# Minibinder substitutions against a bacterial acyltransferase

Target, a bacterial acyltransferase: MNKKLDQASRFLRYSVPIHLINLLTVILPNCTPTVAIRGFLMRPFFKKCGKGFRIASGVIINNPERIEIGNNVYIAHNNWINGVGGLKIDDNVRIGPMSVIVTSQHAFENGKMTNGYIPAPVRIHSGCWIASKAVITDGVEIGPDSLVAAGAVVTKSFPAQSKIGGVPAKLIGKPGNA

Starting minibinder: NKELERLQKKLDKKLDDAEDRLDKVYNKGKSEAKKAGGKEALKIIKEAAKELLPIFIELMAEGVPIEMKINAL

Here is the predicted structure of the unmutated complex.
């Protein structure tokens, strides 16, 4: 009973309002400010959310109450953002469409996957650009002013001003003046 | 820019109020329903759910226009 009541209360606090936001904002297609309107309506559901948050349609967010978002963050279409292990997105981060951020993994015992999760928080520092179809896995920190190239699968942390690409992702340079 | 700062403060108050009211919906459902148990718990959850719509309507009617003004600046 208590577990089901907690789930129902969380459903009302987060799932229902977020679903309504998504449904109602679909009636504003082709509207330049639609991402800003959606972003504004989403702000009460994060642990922290700064000014100017913008979010496009089709984004799925798990455990938004464990996600902190800075100022002027943009999340493009069809992202999956999983905050179960903790996620902090600093100021002026842009996340391209169809990307994935996960903050946990299954525990393995004797070579077999268990039902247990191992949380490991992710941090995307200020000024980062995460391009399209990138994957950022649990425990990763991406230093300020870095670029994660399209299609990259990032499984380790990188310092400031890193250009990060590939599968698994590696340092491939610095974000250019171009 | 003083007009931008004024609008941001007004918007922040709307967001804080909405968040507080949403937290009250969560706490009412969790705390009061837990104490009541059984069939009464479901009734309490249903009543808490009715409070969601006014919160959302207020954000749409009062908050969104302010956000739009901020974005135009």
């Amino acid at each position: 009973m208590n577990k089901k009541l907690d789930q129902a209360s969380r459903f009302l606090r987060y799932s229902v309002p977020i679903h309504l936001i998504n449904l109602l904002t679909v009636i504003l297609p082709n509207c330049t400010p639609t991402v800003a309107i959606r972003g504004f309506l989403m702000r009460p559901f994060f642990k922290k959310c700064g000014k100017g948050f913008r979010i496009a349609s089709g984004v799925i967010i798990n455990n938004p109450e464990r996600i902190e978002i800075g100022n002027n963050v943009y999340i493009a279409h069809n992202n999956w953002i999983n905050g179960v292990g903790g996620l902090k997105i600093d100021d002026n981060v842009r996340i391209g469409p169809m990307s994935v951020i996960v903050t946990s993994q299954h525990a393995f015992e004797n070579g077999k996957m268990t039902n247990g999760y191992i949380p490991a928080p992710v941090r995307i520092h200020s000024g980062c650009w995460i391009a399209s179809k990138a994957v950022i896995t649990d425990g990763v920190e991406i230093g300020p002013d870095s670029l994660v190239a399209a299609g990259a699968v990032v499984t380790k942390s990188f310092p400031a001003q890193s250009k990060i690409g590939g599968v698994p992702a590696k340092l491939i340079g610095k974000p250019g003046n171009a | 820019n003083k007009e931008l700062e004024r609008l941001q403060k007004k918007l922040d108050k709307k967001l804080d109020d909405a968040e507080d009211r949403l937290d009250k919906v969560y706490n009412k459902g969790k705390s009061e329903a837990k104490k009541a148990g059984g069939k009464e718990a479901l009734k309490i959850i249903k009543e808490a759910a009715k409070e969601l719509l006014p919160i959302f309507i207020e954000l749409m009617a009062e908050g969104v226009p302010i956000e739009m003004k901020i974005n135009a600046l």

All structures and binding outcomes here came from computation, and none was measured experimentally.

## Contacts with target Arg13, Leu12 and Phe40

Asp23Met + Ala49Leu was computed to be highly unfavorable relative to the starting design, which served as the first reference. There, binder Asp23 in helix 1 formed a salt bridge with target Arg13, and binder Ala49 in helix 2 lay against target Leu12. Methionine cannot pair with a charge, and leucine needs more room than alanine. The mutant had no reliable pose, however, and either substitution could have been responsible.

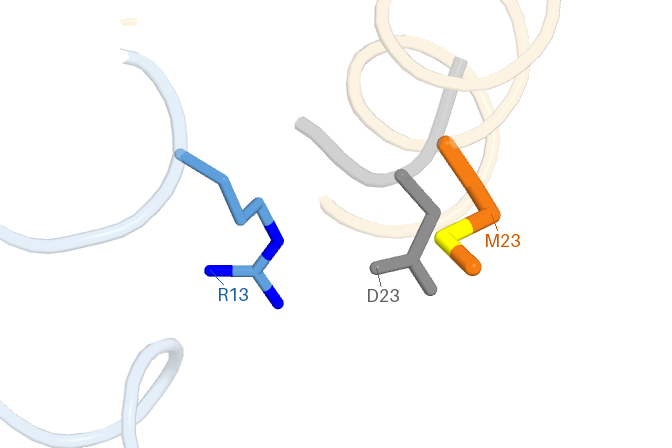
Asp23Met near target Arg13, with the mutant laid onto the earlier pose (old side chain gray, new one orange, target residues blue). Only one of the repeated predictions is pictured each time, with dashes for its possible hydrogen bonds; a bond that most other predictions lack is treated as absent in the text.

With Glu67Ser, predicted binding was weaker. Binder Glu67, late in helix 2, had rested against target Phe40. Serine offers less carbon surface to an aromatic ring, but the mutant could not be placed with confidence, so its contacts were unknown.

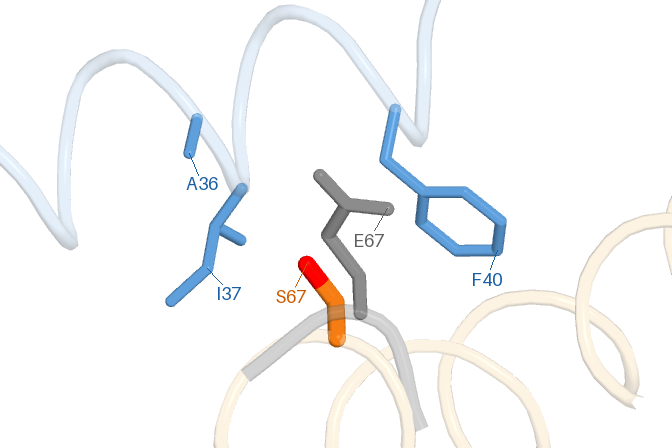
Glu67Ser beside target Ala36, Ile37 and Phe40.

Asp23Tyr + Ala49Gly was expected to reduce affinity sharply. Tyrosine removed the charge that paired with target Arg13, while glycine removed the methyl group facing target Leu12 and tends to destabilize helices. No dependable pose emerged to show which mattered, and the starting design remained the reference.

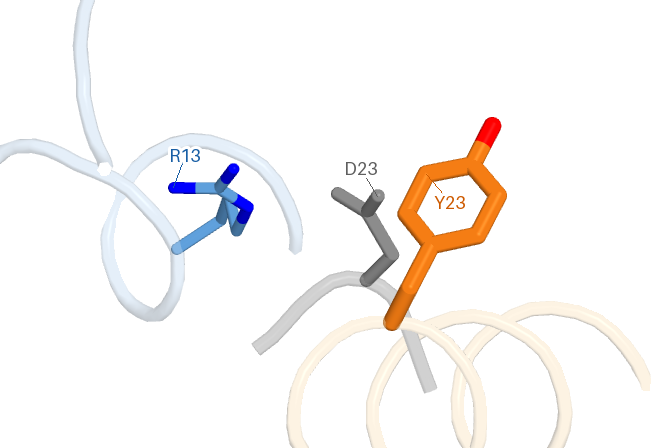
Asp23Tyr near target Arg13, with the mutant superimposed on the earlier pose.

## The hydrophobic face of binder helix 2

For Ile45Ala + Phe56Met, the modelled interaction got stronger. Binder Ile45 had only grazed target Leu5, Ser9 and Leu12, and alanine kept just a faint contact with target Leu12. Binder Phe56 had lain on target Leu20, Ile21 and Leu24, whereas Met56 met target Phe45, perhaps because a flexible chain can settle where a rigid ring cannot.

Elsewhere, binder Glu19 gained contact with target Pro44. Binder Lys30 lost its backbone hydrogen bond to target Ser9, and binder Lys34 and Ala41 left target Asn2 and Leu5, respectively. This mutant alone could not divide the credit between its substitutions. Both were carried forward in the new reference.

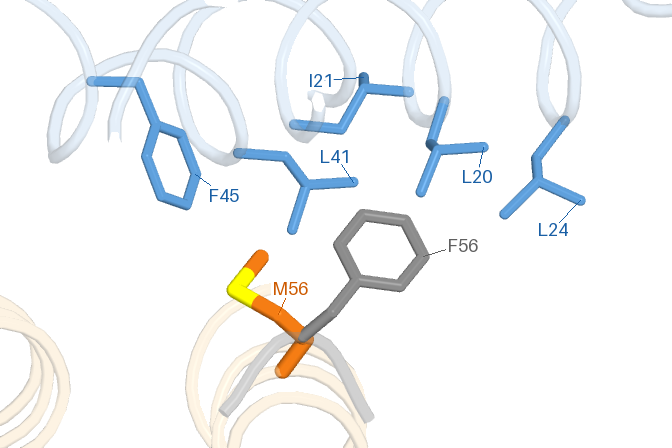
Phe56Met among target Leu20, Ile21, Leu24, Leu41 and Phe45.

## Contacts from target Leu5 to Lys51

Leu11Trp + Asp12Tyr left predicted binding much weaker. In the reference, binder Leu11 in helix 1 contacted target Phe40, and binder Asp12 formed a salt bridge with target Lys51. Adjacent bulky rings may have crowded this region, and tyrosine gave up the negative charge. Without a trustworthy pose, both explanations remained tentative.

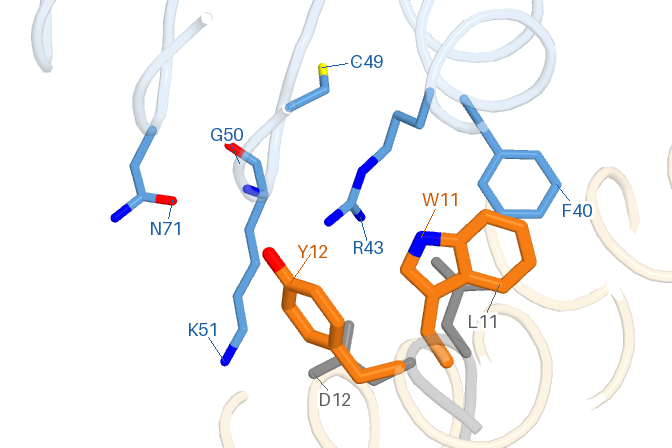
Leu11Trp + Asp12Tyr near target Phe40, Arg43 and Lys51, with the mutant laid onto the earlier pose.

Ala41Gly was computed to be unfavorable. Neither residue at this position in binder helix 2 touched the target consistently, so the contacts did not explain the result. Glycine may have loosened the helix.

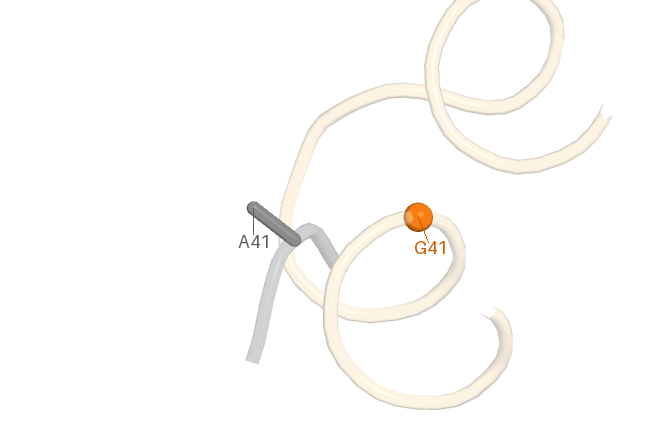
Ala41Gly, with the old binder laid onto the new pose and no target residue near enough to draw.

Predicted binding was greatly reduced by Tyr26Arg + Asn71Trp. Binder Tyr26 in helix 1 had lain across target Ser9, Arg10 and Arg13, and binder Asn71, near the end of helix 2, had brushed target Ala36. An added arginine could be repelled by the target's arginines, and tryptophan might not fit at the edge. The pose was too uncertain to separate these possibilities.

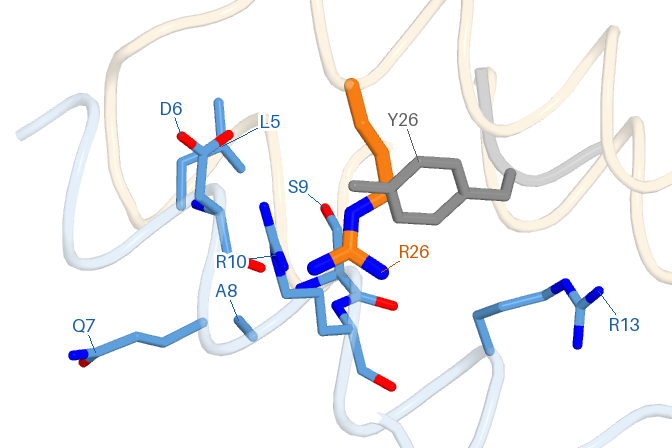
Tyr26Arg near target Asp6, Ser9, Arg10 and Arg13, with the mutant superimposed on the earlier pose.

The modelled interaction became far weaker with Asp23Glu + Ala33Val. Glutamate kept the charge that binder Asp23 had presented to target Arg13, but on a longer side chain. Binder Ala33, farther along helix 1, had only lightly touched target Leu5, and branched valine is bulkier and less suited to a helix. No reliable pose was obtained. Keeping the charge was not enough in this combination, although valine could have caused the loss.

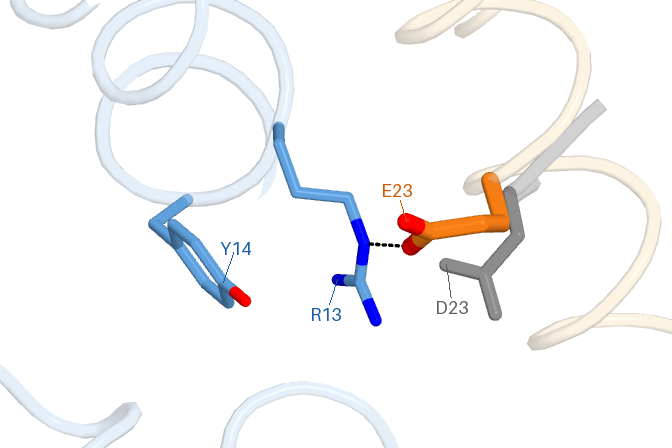
Asp23Glu beside target Arg13 and Tyr14.

## The region around target Leu5 and binder helix 1

Lys30Leu was expected to enhance affinity. Binder Lys30 had formed a salt bridge with target Asp6, whereas leucine nestled against target Leu5 and Ser9. Binder Lys34, a helical turn away, took over the bridge to target Asp6 and regained contact with target Asn2. The likely benefit was added hydrophobic contact without leaving the target's acid unpaired. This mutant became the reference.

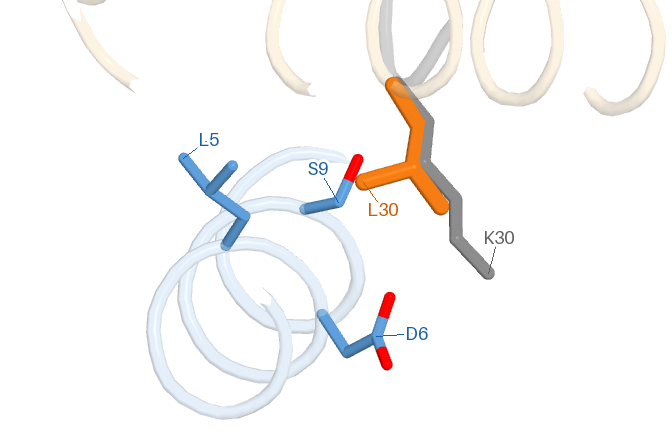
Lys30Leu beside target Leu5, Asp6 and Ser9.

Predicted binding was improved with Leu11Gly + Ala45Ile. Glycine kept little of the contact between binder Leu11 and target Phe40. The restored binder Ile45 reached target Leu5, where alanine had only skimmed target Leu12. Binder Asp12 gained a salt bridge with target Arg43, and binder Ala41 and Ala49 regained target Leu5 and Leu12, respectively, while binder Val64 lost target Phe40.

Isoleucine may have filled out the hydrophobic patch, or glycine may have let the helix sit differently, but neither was tested alone. Both entered the reference.

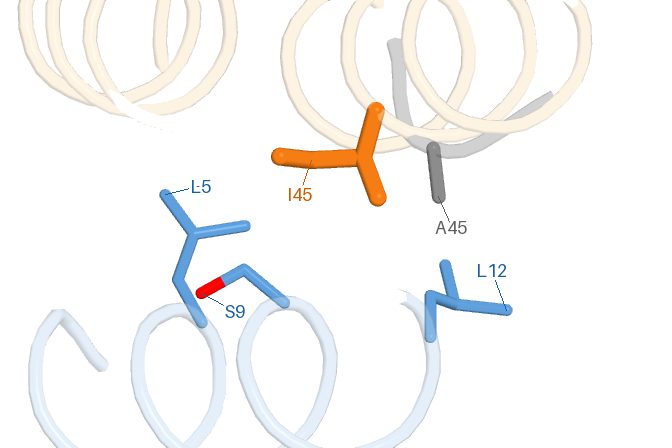
Ala45Ile near target Leu5, Ser9 and Leu12, with the old binder laid onto the new pose.

Asp12Lys + Leu30Met gave weaker predicted binding. Binder Asp12 had formed salt bridges with target Arg43 and Lys51, but lysine made no lasting contact. Binder Met30 kept leucine's contact with target Leu5 and added target Asp6, while binder Met56 picked up target Leu20. Reversing the charge beside basic residues was the more plausible cause, though it was not isolated.

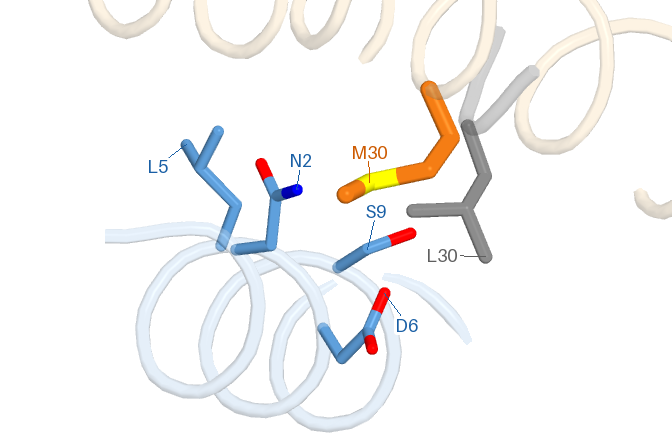
Leu30Met beside target Asn2, Leu5, Asp6 and Ser9.

## The patch around target Phe40

Leu15Val was computed to be strongly unfavorable. Like leucine, valine at this site in binder helix 1 touched target Phe40, Arg43 and Pro44, and the only contact lost was the distant one between binder Leu30 and target Leu5. The contacts therefore explained little of so large an effect. Shorter, branched valine may have filled the site less snugly or disturbed the helix.

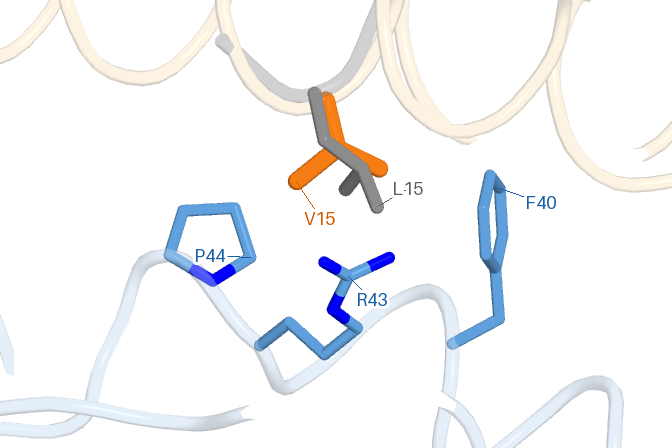
Leu15Val against target Phe40, Arg43 and Pro44.

Glu67Ser, made on the current reference, was again expected to reduce affinity. Serine retained glutamate's contacts with target Ile37 and Phe40, but binder Leu59 shifted from target Phe40 to Phe45. Binder Glu19 gained a salt bridge with target Arg13, and binder Leu30 touched target Asp6. These mixed changes gave no clear cause, although the shorter side chain may have covered the hydrophobic surface less well.

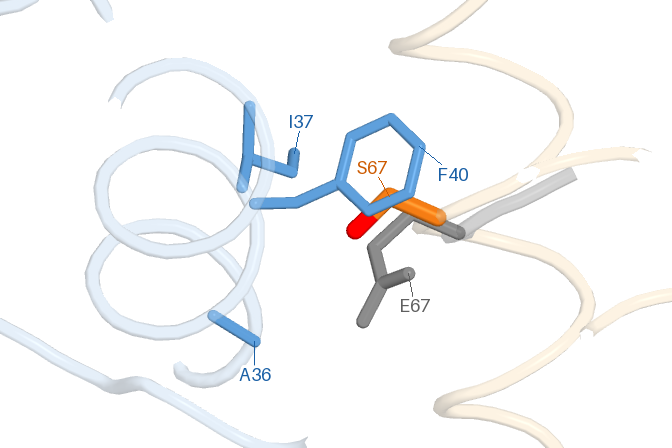
Glu67Ser next to target Ala36, Ile37 and Phe40.

## Contacts with target Ile21, Leu5 and Leu41

The modelled interaction got weaker with Met56Phe. Binder Met56 had contacted target Pro17, Ile21 and Phe45, and phenylalanine kept target Ile21 and Phe45 but lost the proline. This single reversal supported a contribution from methionine to the earlier paired gain, possibly through a closer fit to an uneven surface.

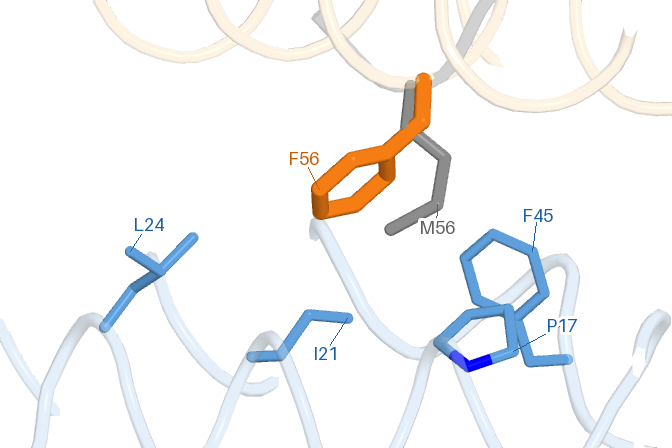
Met56Phe among target Pro17, Ile21, Leu24 and Phe45.

Leu30Lys reduced predicted binding. Binder position 30 lost its hydrophobic contact with target Leu5, and lysine only just reached target Asp6, without restoring its old salt bridge. This agreed with the earlier preference for leucine.

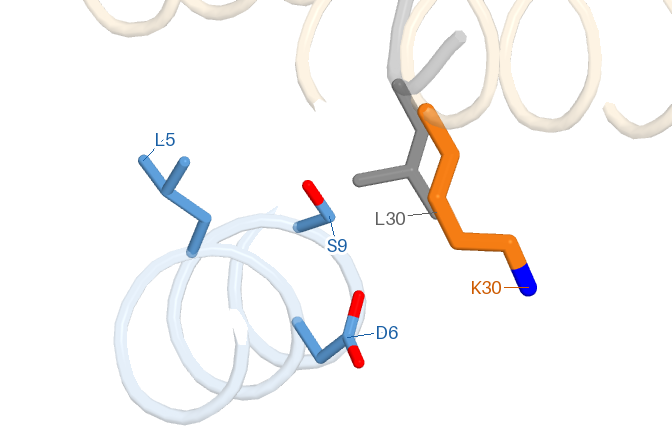
Leu30Lys near target Leu5, Asp6 and Ser9.

Leu59Met + Glu67Ser was computed to be unfavorable. Binder Leu59 in helix 2 had covered target Phe40 and Leu41, whereas methionine contacted target Leu41 and Phe45. Binder Ser67 still touched target Ile37 and Phe40. Binder Met56 gained target Leu20, and binder Val64 lost target Ile37. Because Glu67Ser had already weakened predicted binding by itself, methionine's own effect remained unresolved, and the reference was retained.

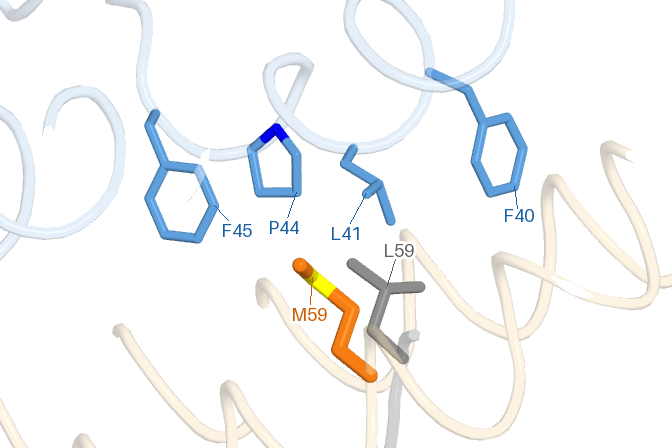
Leu59Met among target Phe40, Leu41, Pro44 and Phe45.

## The resulting interface

The best design overall was the reference established by Leu11Gly + Ala45Ile. It differed from the start by Leu11Gly + Lys30Leu + Phe56Met, with Ile45 restored. Its predicted binding was much stronger than that of the starting design, and its interface was modelled with confidence.

Final sequence: NKELERLQKKGDKKLDDAEDRLDKVYNKGLSEAKKAGGKEALKIIKEAAKELLPIMIELMAEGVPIEMKINAL

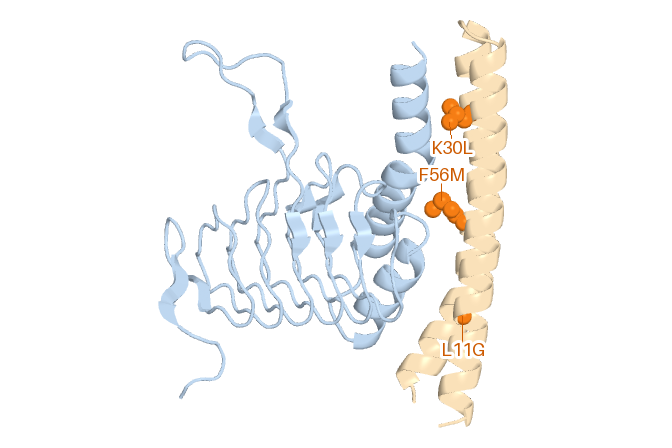
The whole final complex, with the target pale blue, the binder pale orange and side chains that differ from the start as orange spheres.

The predictions favored well-fitted hydrophobic side chains along the target's helices. Single substitutions gave the clearest support to binder Leu30 at target Leu5, flexible Met56 at target Pro17, Ile21 and Phe45, and Leu15 at target Phe40, Arg43 and Pro44. Binder Glu67 was preferred to short serine over target Ile37 and Phe40. Binder Ile45 added to the cover on target Leu5, while binder Leu59, Met60, Val64 and Met68 together covered target Leu24, Ile37, Phe40 and Leu41.

The best model also matched charges, pairing binder Asp12 with target Arg43 and Lys51, binder Asp23 with target Arg13, and binder Lys34 with target Asp6. Aromatic binder Tyr26 lay across target Arg10 and Arg13, and small binder Ala33 and Ala49 faced target Leu5 and Leu12, respectively. Substitutions at binder positions 12, 23, 26, 33 and 49 came only in pairs, so those preferences were less certain.

The predictions favored avoiding Val15, Lys30, Gly41, Phe56 and Ser67 in the binder and, more tentatively, bulky rings at binder positions 11 and 12 or positive charges facing the target's arginines and Lys51.